User: The target is a WG repeat-containing protein from an unclassified Leptolyngbya, possibly a single domain of it.

Target sequence: MPVTATKDIAIDESGYVRDYGTIMGQIDSSGYVRDAYGSIVGRIDSVGYVRSADDAIIGQLDSSGYIRNSDGSIVAQIDSSGYLRDGSGNRVTSNPVSPNLALFLTFFQ

Starting nanobody: EVQLVESGGGLVQAGGSLRLSCAASGSISNVKAIGWYRQAPGKQRVVVASISGSGRTKYSNSVKGRFTISRDNAKNTVYLQMNSLKPEDTAVYYCWLRWPLSQNYWGQGTQVTVSS

Structure prediction before any mutation:
Amino acid sequence: MPVTATKDIAIDESGYVRDYGTIMGQIDSSGYVRDAYGSIVGRIDSVGYVRSADDAIIGQLDSSGYIRNSDGSIVAQIDSSGYLRDGSGNRVTSNPVSPNLALFLTFFQ
Amino acid sequence: EVQLVESGGGLVQAGGSLRLSCAASGSISNVKAIGWYRQAPGKQRVVVASISGSGRTKYSNSVKGRFTISRDNAKNTVYLQMNSLKPEDTAVYYCWLRWPLSQNYWGQGTQVTVSS
């Protein structure tokens, strides 16, 4: 049974990711990702690579909207309408998502 | 799809201990993270402690060394052992979980009140 209110996770202009006003993390303007504790947990670069806090590549968003683990396997997709879908094709979000929010939800949430 | 029920809150003297429980209506073995947030009167809800699917724990600075999170996957339950309680720990404590690429689930909260 779907729970509609929590599917509206959003990211604001300052990069804060919120669920019902509760800050879940942040992606700053340089691509550093912070968890709810304020600790840097990774980085998203301008070409779609996702790195751990140790700078190891843990994932990638490609130009076709596929989100892949470091081994190349597809774990999610931003579809042609902008919705995040899981590896089985199920829509995860109620609204279209930015690339950064999609990568946050996939790798850091 | 899942319901979370907190228990174990109450009134306790400063320096005392409480153990919170959060029972999930379904399996928690594959969660991305599960844990606790709290909301003090007039303040926003903030993270307290969490445990990942791999077992890695995190604590806010205000509770490190005093609180311990643990889980029992066979009972679909997560626990928060709160020792050396301070009046500043007074809040509604919310259980929270998320599976990979899923919505967040929140419990209804349990009140913890620490008197001097």
């Amino acid at each position: 049974m779907p729970v509609t209110a929590t599917k509206d996770i959003a990211i604001d202009e300052s990069g804060y990711v919120r669920d019902y006003g509760t800050i879940m993390g942040q992606i700053d303007s340089s691509g550093y990702v912070r968890d709810a504790y304020g600790s840097i947990v990774g980085r998203i670069d301008s070409v779609g690579y996702v790195r751990s806090a140790d700078d190891a590549i843990i994932g990638q968003l490609d130009s076709s909207g596929y989100i892949r683990n470091s081994d190349g396997s597809i774990v999610a997709q931003i579809d042609s309408s902008g919705y995040l879908r899981d590896g089985s094709g199920n829509r995860v979000t109620s609204n279209p998502v930015s690339p950064n929010l999609a990568l946050f939800l996939t790798f850091f949430q | 799809e899942v319901q979370l029920v907190e228990s174990g809150g109450g009134l306790v003297q400063a320096g005392g201990s409480l153990r919170l429980s959060c029972a999930a209506s379904g399996s928690i073995s594959n969660v991305k993270a599960i844990g606790w947030y709290r909301q003090a009167p007039g303040k926003q809800r903030v993270v307290v402690a969490s445990i990942s699917g791999s077992g890695r724990t995190k604590y806010s600075n205000s509770v490190k060394g005093r609180f311990t999170i643990s889980r029992d996957n066979a009972k679909n339950t997560v626990y928060l052992q709160m020792n050396s309680l301070k009046p500043e720990d007074t809040a509604v404590y919310y259980c929270w979980l998320r599976w990979p690429l899923s919505q967040n689930y929140w419990g209804q909260g349990t009140q913890v009140t620490v008197s001097s």

Where is the site?

Reply: It spans target loops (K7, D35, Y37, D86, Q109), strands (D19, T22, M24, A76) and a helix (L105 to F108). Numbering is sequential along each chain and follows no antibody scheme. Every structure here, like every gain, loss or tie, is computed rather than measured.

User: Evaluate K to R at position 32 with R to N at position 98: better binder, worse, or equivalent?

Reply: A far worse binder is predicted. K32 in CDR1 and R98 in CDR3 both rest against target Q109. The variant has no reliable pose, and neither substitution can be blamed separately.

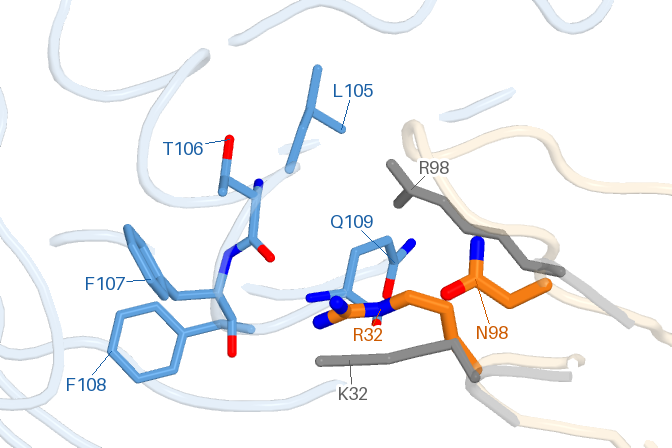
Positions 32 (K to R) and 98 (R to N), overlaid on the earlier pose, with old side chains gray, new ones orange and target L105 to Q109 blue. Here and below, any dashes link polar atoms that lie close in one sampled model; the text counts only contacts that most of the models share.

User: Tell me what Q to P at position 103 does to predicted affinity.

Reply: It raises it, making this variant the current lead. The CDR3 proline keeps contact with target T6 and K7 and adds A5, while binder N104 gains a backbone hydrogen bond to target T6. Proline's rigidity may help shape the loop.

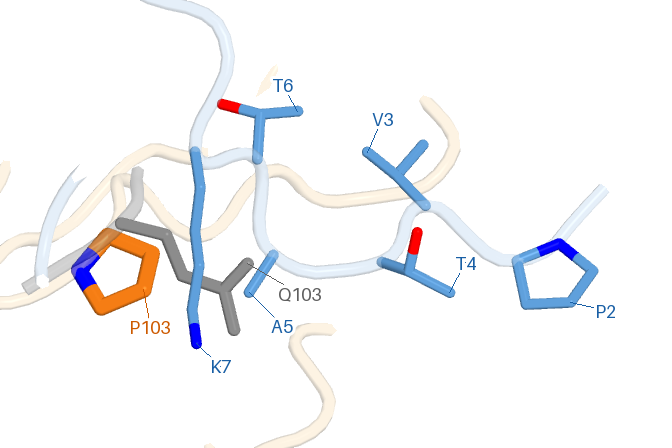
Q to P at position 103, beside target A5, T6 and K7.

User: Is Y to W at position 105 tolerated?

Reply: Yes, with predicted affinity about unchanged, so the current lead stays. The larger CDR3 ring shifts from target A5 to T4, and binder R98 loses its hydrogen bond to target L105's backbone.

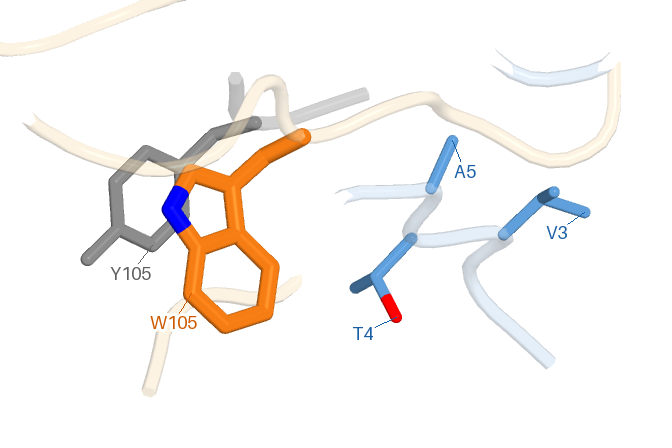
Y to W at position 105, beside target T4 and A5.

User: Does K to H at position 58 leave modelled affinity intact?

Reply: No, it drops steeply. K58 in CDR2 forms a salt bridge with target D35 and contacts target Y37, whereas the variant cannot be placed confidently. Histidine, shorter and mostly neutral, probably cannot sustain that bridge.

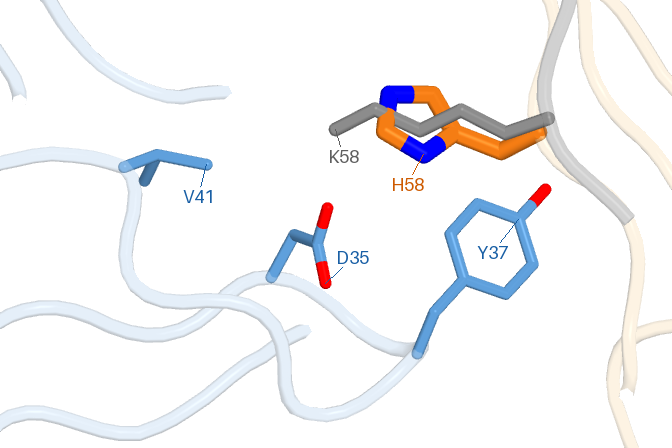
K to H at position 58, beside target D35 and Y37.

User: Is R to D at position 98 better, worse, or equivalent?

Reply: Far worse, by prediction. Aspartate still touches target Q109 but cannot donate arginine's hydrogen bond to target L105's backbone. Binder N104 also loses its bond to target T6, while binder S102 gains one to target K7, suggesting that the loop shifts.

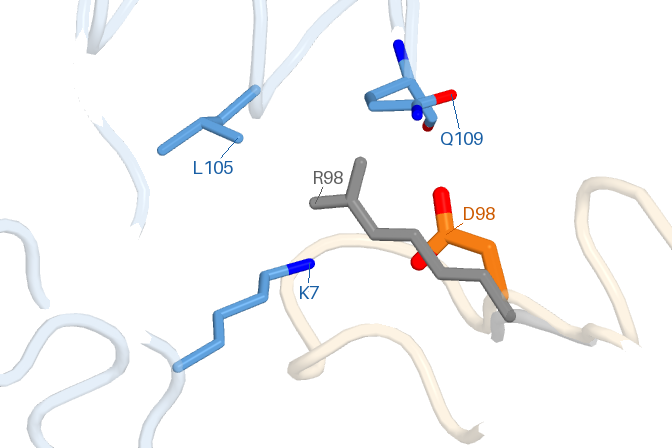
R to D at position 98, near target K7, L105 and Q109.

User: What do K to R at position 32, R to T at position 56 and Y to W at position 105 do together?

Reply: They raise predicted affinity, and all enter the current lead. R32 adds hydrogen bonds to the backbone of target T106, F107 and Q109, although binder R98 loses its bond to target L105. Position 56 in CDR2 makes no lasting contact either way, and W105 alone is neutral. Arginine's multiple donors at the helix end are a plausible cause, though not isolated.

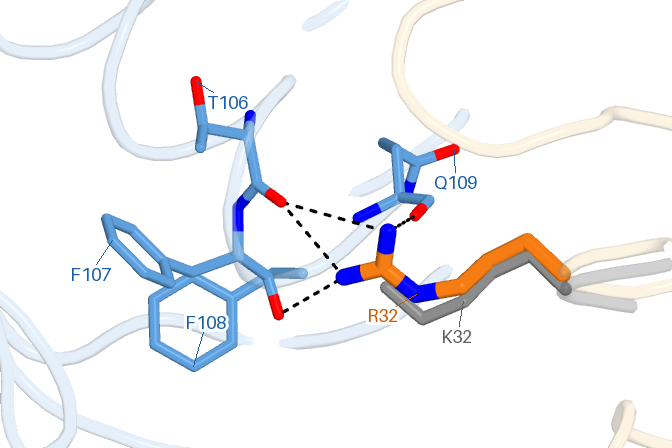
K to R at position 32, beside target T106 to Q109.

User: Is S to T at position 52 tolerated?

Reply: Yes, computed affinity is about the same, and the substitution is not kept. Neither CDR2 residue steadily touches the target, though binder R32 loses its bond to target F107.

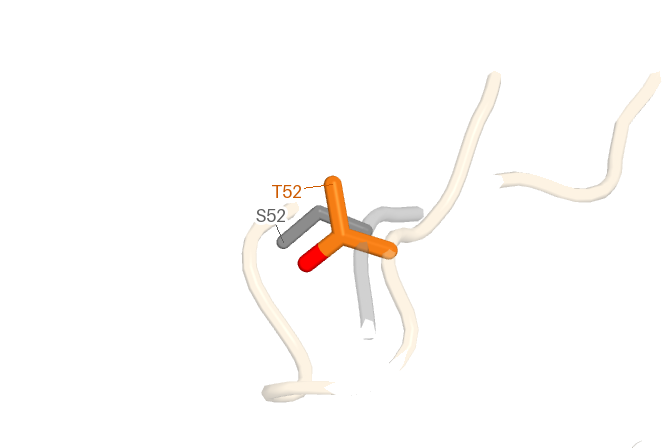
S to T at position 52, with no target residue close enough to draw.

User: Do S to R at position 50, Y to M at position 59 and P to A at position 103 leave predicted affinity intact?

Reply: No, it drops. In CDR2, R50 keeps the backbone bond to target Y37 but loses serine's other hydrogen bond, while position 59 still only grazes that residue. A103 trades target A5 for T6. New bonds elsewhere apparently do not compensate, and the blame cannot be divided.

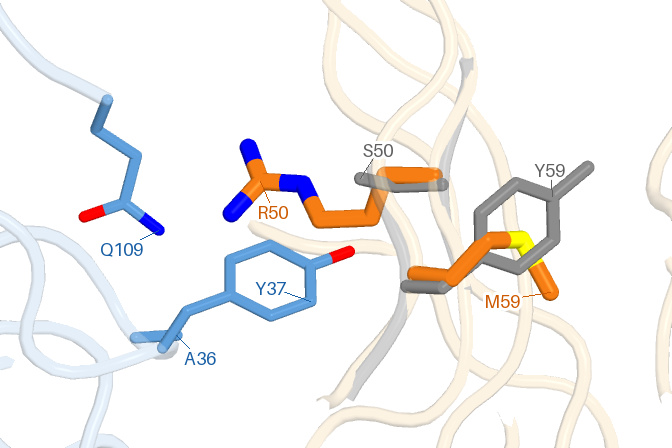
Positions 50 (S to R) and 59 (Y to M), near target A36 and Y37.

User: Evaluate R to K at position 32, S to M at position 102 and W to F at position 105.

Reply: The predicted binder is worse. Lysine loses arginine's bonds to the target backbone, M102 in CDR3 loses a faint contact with target V92, and F105 only brushes target T4. Framework contacts with target T22 and M24 also go, so several losses may contribute.

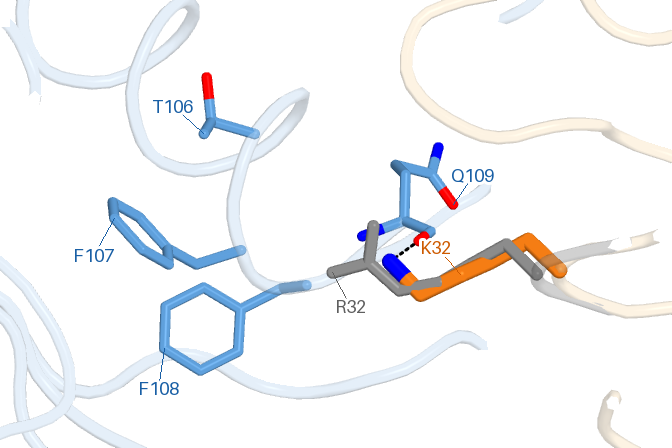
R to K at position 32, beside target T106 to Q109.

User: Tell me the effect of S to K at position 50, W to I at position 96 and L to F at position 101.

Reply: They greatly lower predicted affinity. K50 loses a hydrogen bond to target Y37. In CDR3, the smaller I96 hardly reaches target M24, where tryptophan sits snugly. F101 spreads onto target V75 and V92, but that broader contact does not rescue the combination.

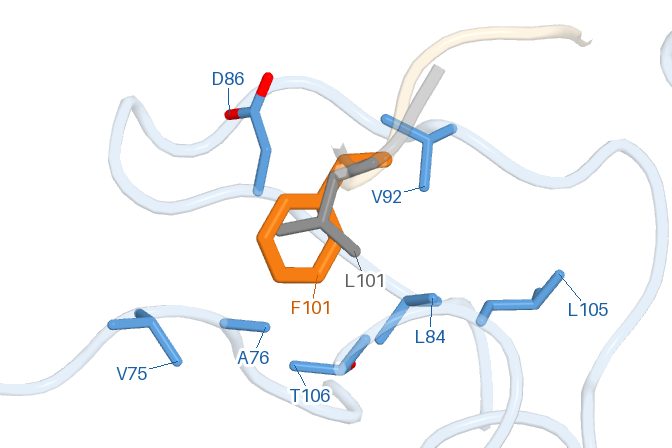
L to F at position 101, near target V75, D86, V92 and T106.

User: Are S to G at position 102 and N to T at position 104 tolerated?

Reply: No, much predicted affinity is lost. T104 keeps the hydrogen bond to target D19 but loses the packing there, and G102 merely skims target Q109. Framework contacts with target T22 and Y37 weaken, perhaps because an altered CDR3 changes how the nanobody sits.

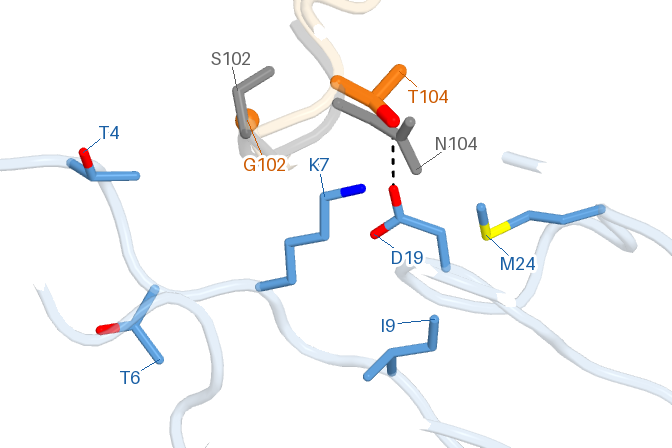
Positions 102 (S to G) and 104 (N to T), near target K7 and D19.

User: Do R to D at position 98 and W to Y at position 99 leave modelled affinity intact?

Reply: It actually increases greatly, and both join the current lead. D98 hydrogen-bonds to target Q109, and binder P103, N104 and W105 gain contacts with target K7, although N104 loses its bond to target D19. Position 99 has no steady contact before or after. Since D98 fares badly in the earlier variant, its value seems to depend on Y99, the intervening substitutions, or both.

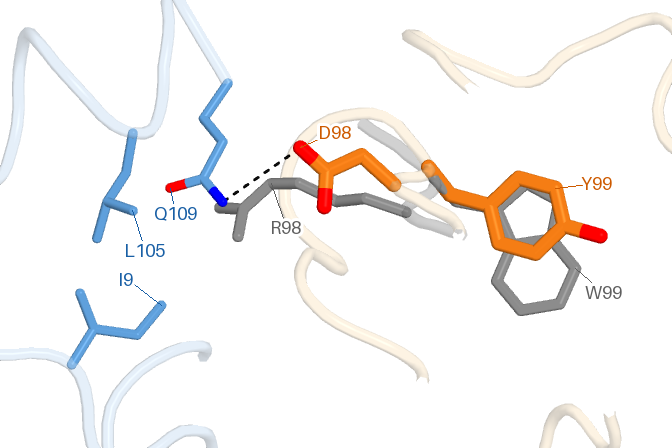
Positions 98 (R to D) and 99 (W to Y), near target L105 and Q109.

User: Is Y to I at position 59 better, worse, or equivalent?

Reply: Far worse in the prediction. Both residues only graze target Y37, so local contacts do not explain it. CDR3 loses bonds to target Q109 and K7, suggesting an indirect effect.

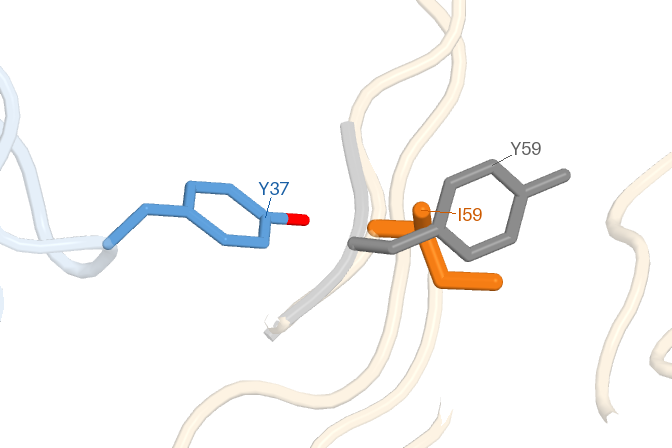
Y to I at position 59, beside target Y37.

User: What do L to V at position 101 and W to Y at position 105 do?

Reply: They sharply lower computed affinity. V101 retains leucine's partners, target A76, D86 and T106, but Y105 loses the packing against target K7, and binder P103 loses its bond there. Either smaller side chain could be responsible.

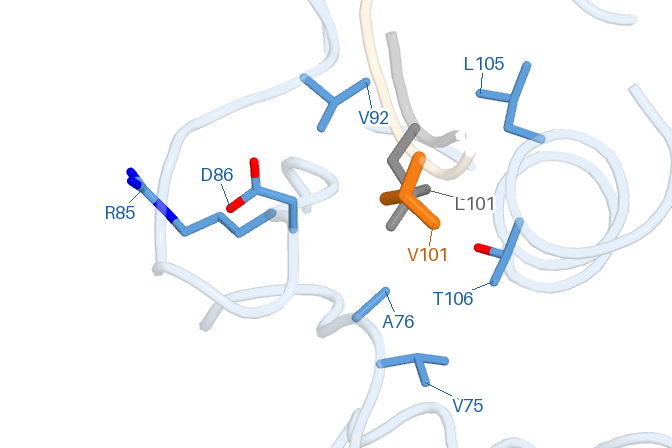
L to V at position 101, near target A76, D86 and T106.

User: Is L to Y at position 101 tolerated?

Reply: No, predicted affinity falls heavily. Tyrosine contacts target V75 instead of A76, and binder D98 loses its bond to target Q109. The bulkier, more polar ring probably fits this patch poorly.

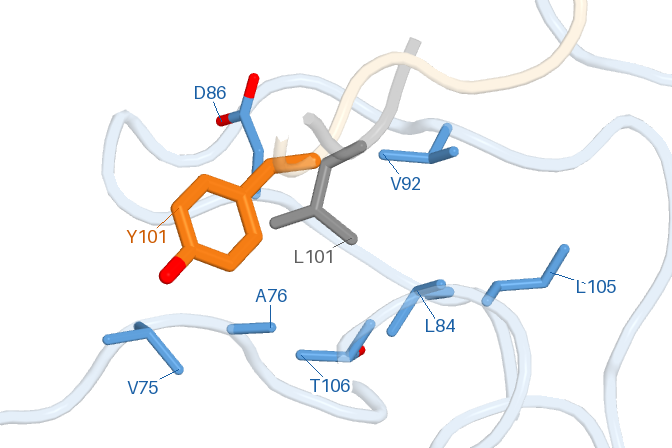
L to Y at position 101, near target V75, A76 and D86.

User: Do Y to T at position 59 and L to S at position 101 leave expected affinity intact?

Reply: No, it drops steeply, and no dependable pose emerges. Serine lacks the hydrophobic bulk that leucine sets against target A76 and T106, but losing binder Y59 may matter too.

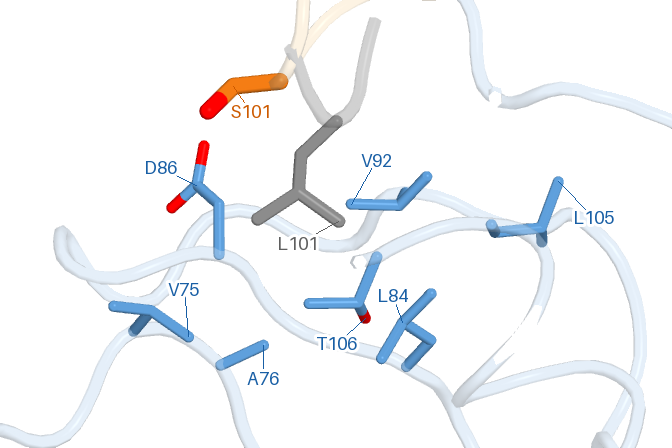
L to S at position 101, overlaid on the earlier pose near target A76, D86 and T106.

User: Evaluate R to P at position 32, D to R at position 98 and N to G at position 104.

Reply: A far worse binder is predicted. Proline cannot donate R32's hydrogen bonds, and R98 bonds to target L105 instead of Q109. G104 exchanges contacts with target K7, D19 and Q109 for a backbone bond to target T6. All three thus lose bonds to target Q109, though their effects cannot be separated.

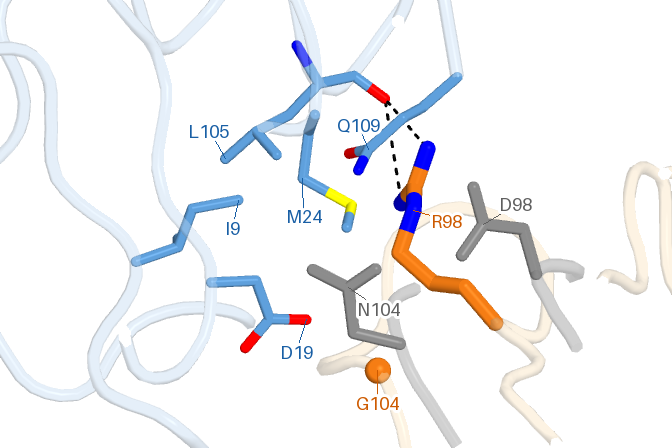
Positions 98 (D to R) and 104 (N to G), near target D19, L105 and Q109.

User: Which design is best overall?

Reply: The current lead, carrying R32, T56, D98, Y99, P103 and W105, is predicted to bind far better than the start, with a confidently modelled interface.

Its sequence: EVQLVESGGGLVQAGGSLRLSCAASGSISNVRAIGWYRQAPGKQRVVVASISGSGTTKYSNSVKGRFTISRDNAKNTVYLQMNSLKPEDTAVYYCWLDYPLSPNWWGQGTQVTVSS

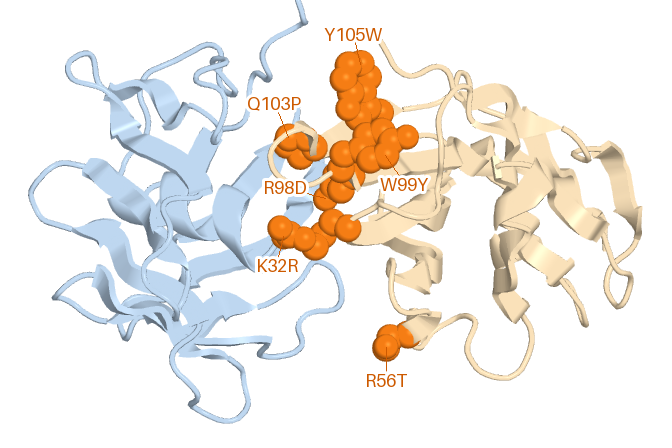
The final complex, with the target pale blue, the binder pale orange and substituted side chains as orange spheres.

User: What does this target want from a binder?

Reply: The predictions favor hydrogen bonds around the target's helix end and Q109, supplied by binder R32, N104 and, in this context, D98. They favor a rigid P103 and a broad W105 against target K7, and a medium-sized hydrophobic L101 against target A76, D86 and T106. Binder K58 offers a long positive side chain to target D35, and S50 a small hydroxyl to target Y37, while the aromatic binder residues Y37, W96 and W106 cover target T22 and M24.

They argue against histidine at 58, resizing L101, and replacing Y59 just because it makes little contact. They also caution against moving D98 into another design without the substitutions that accompany it here.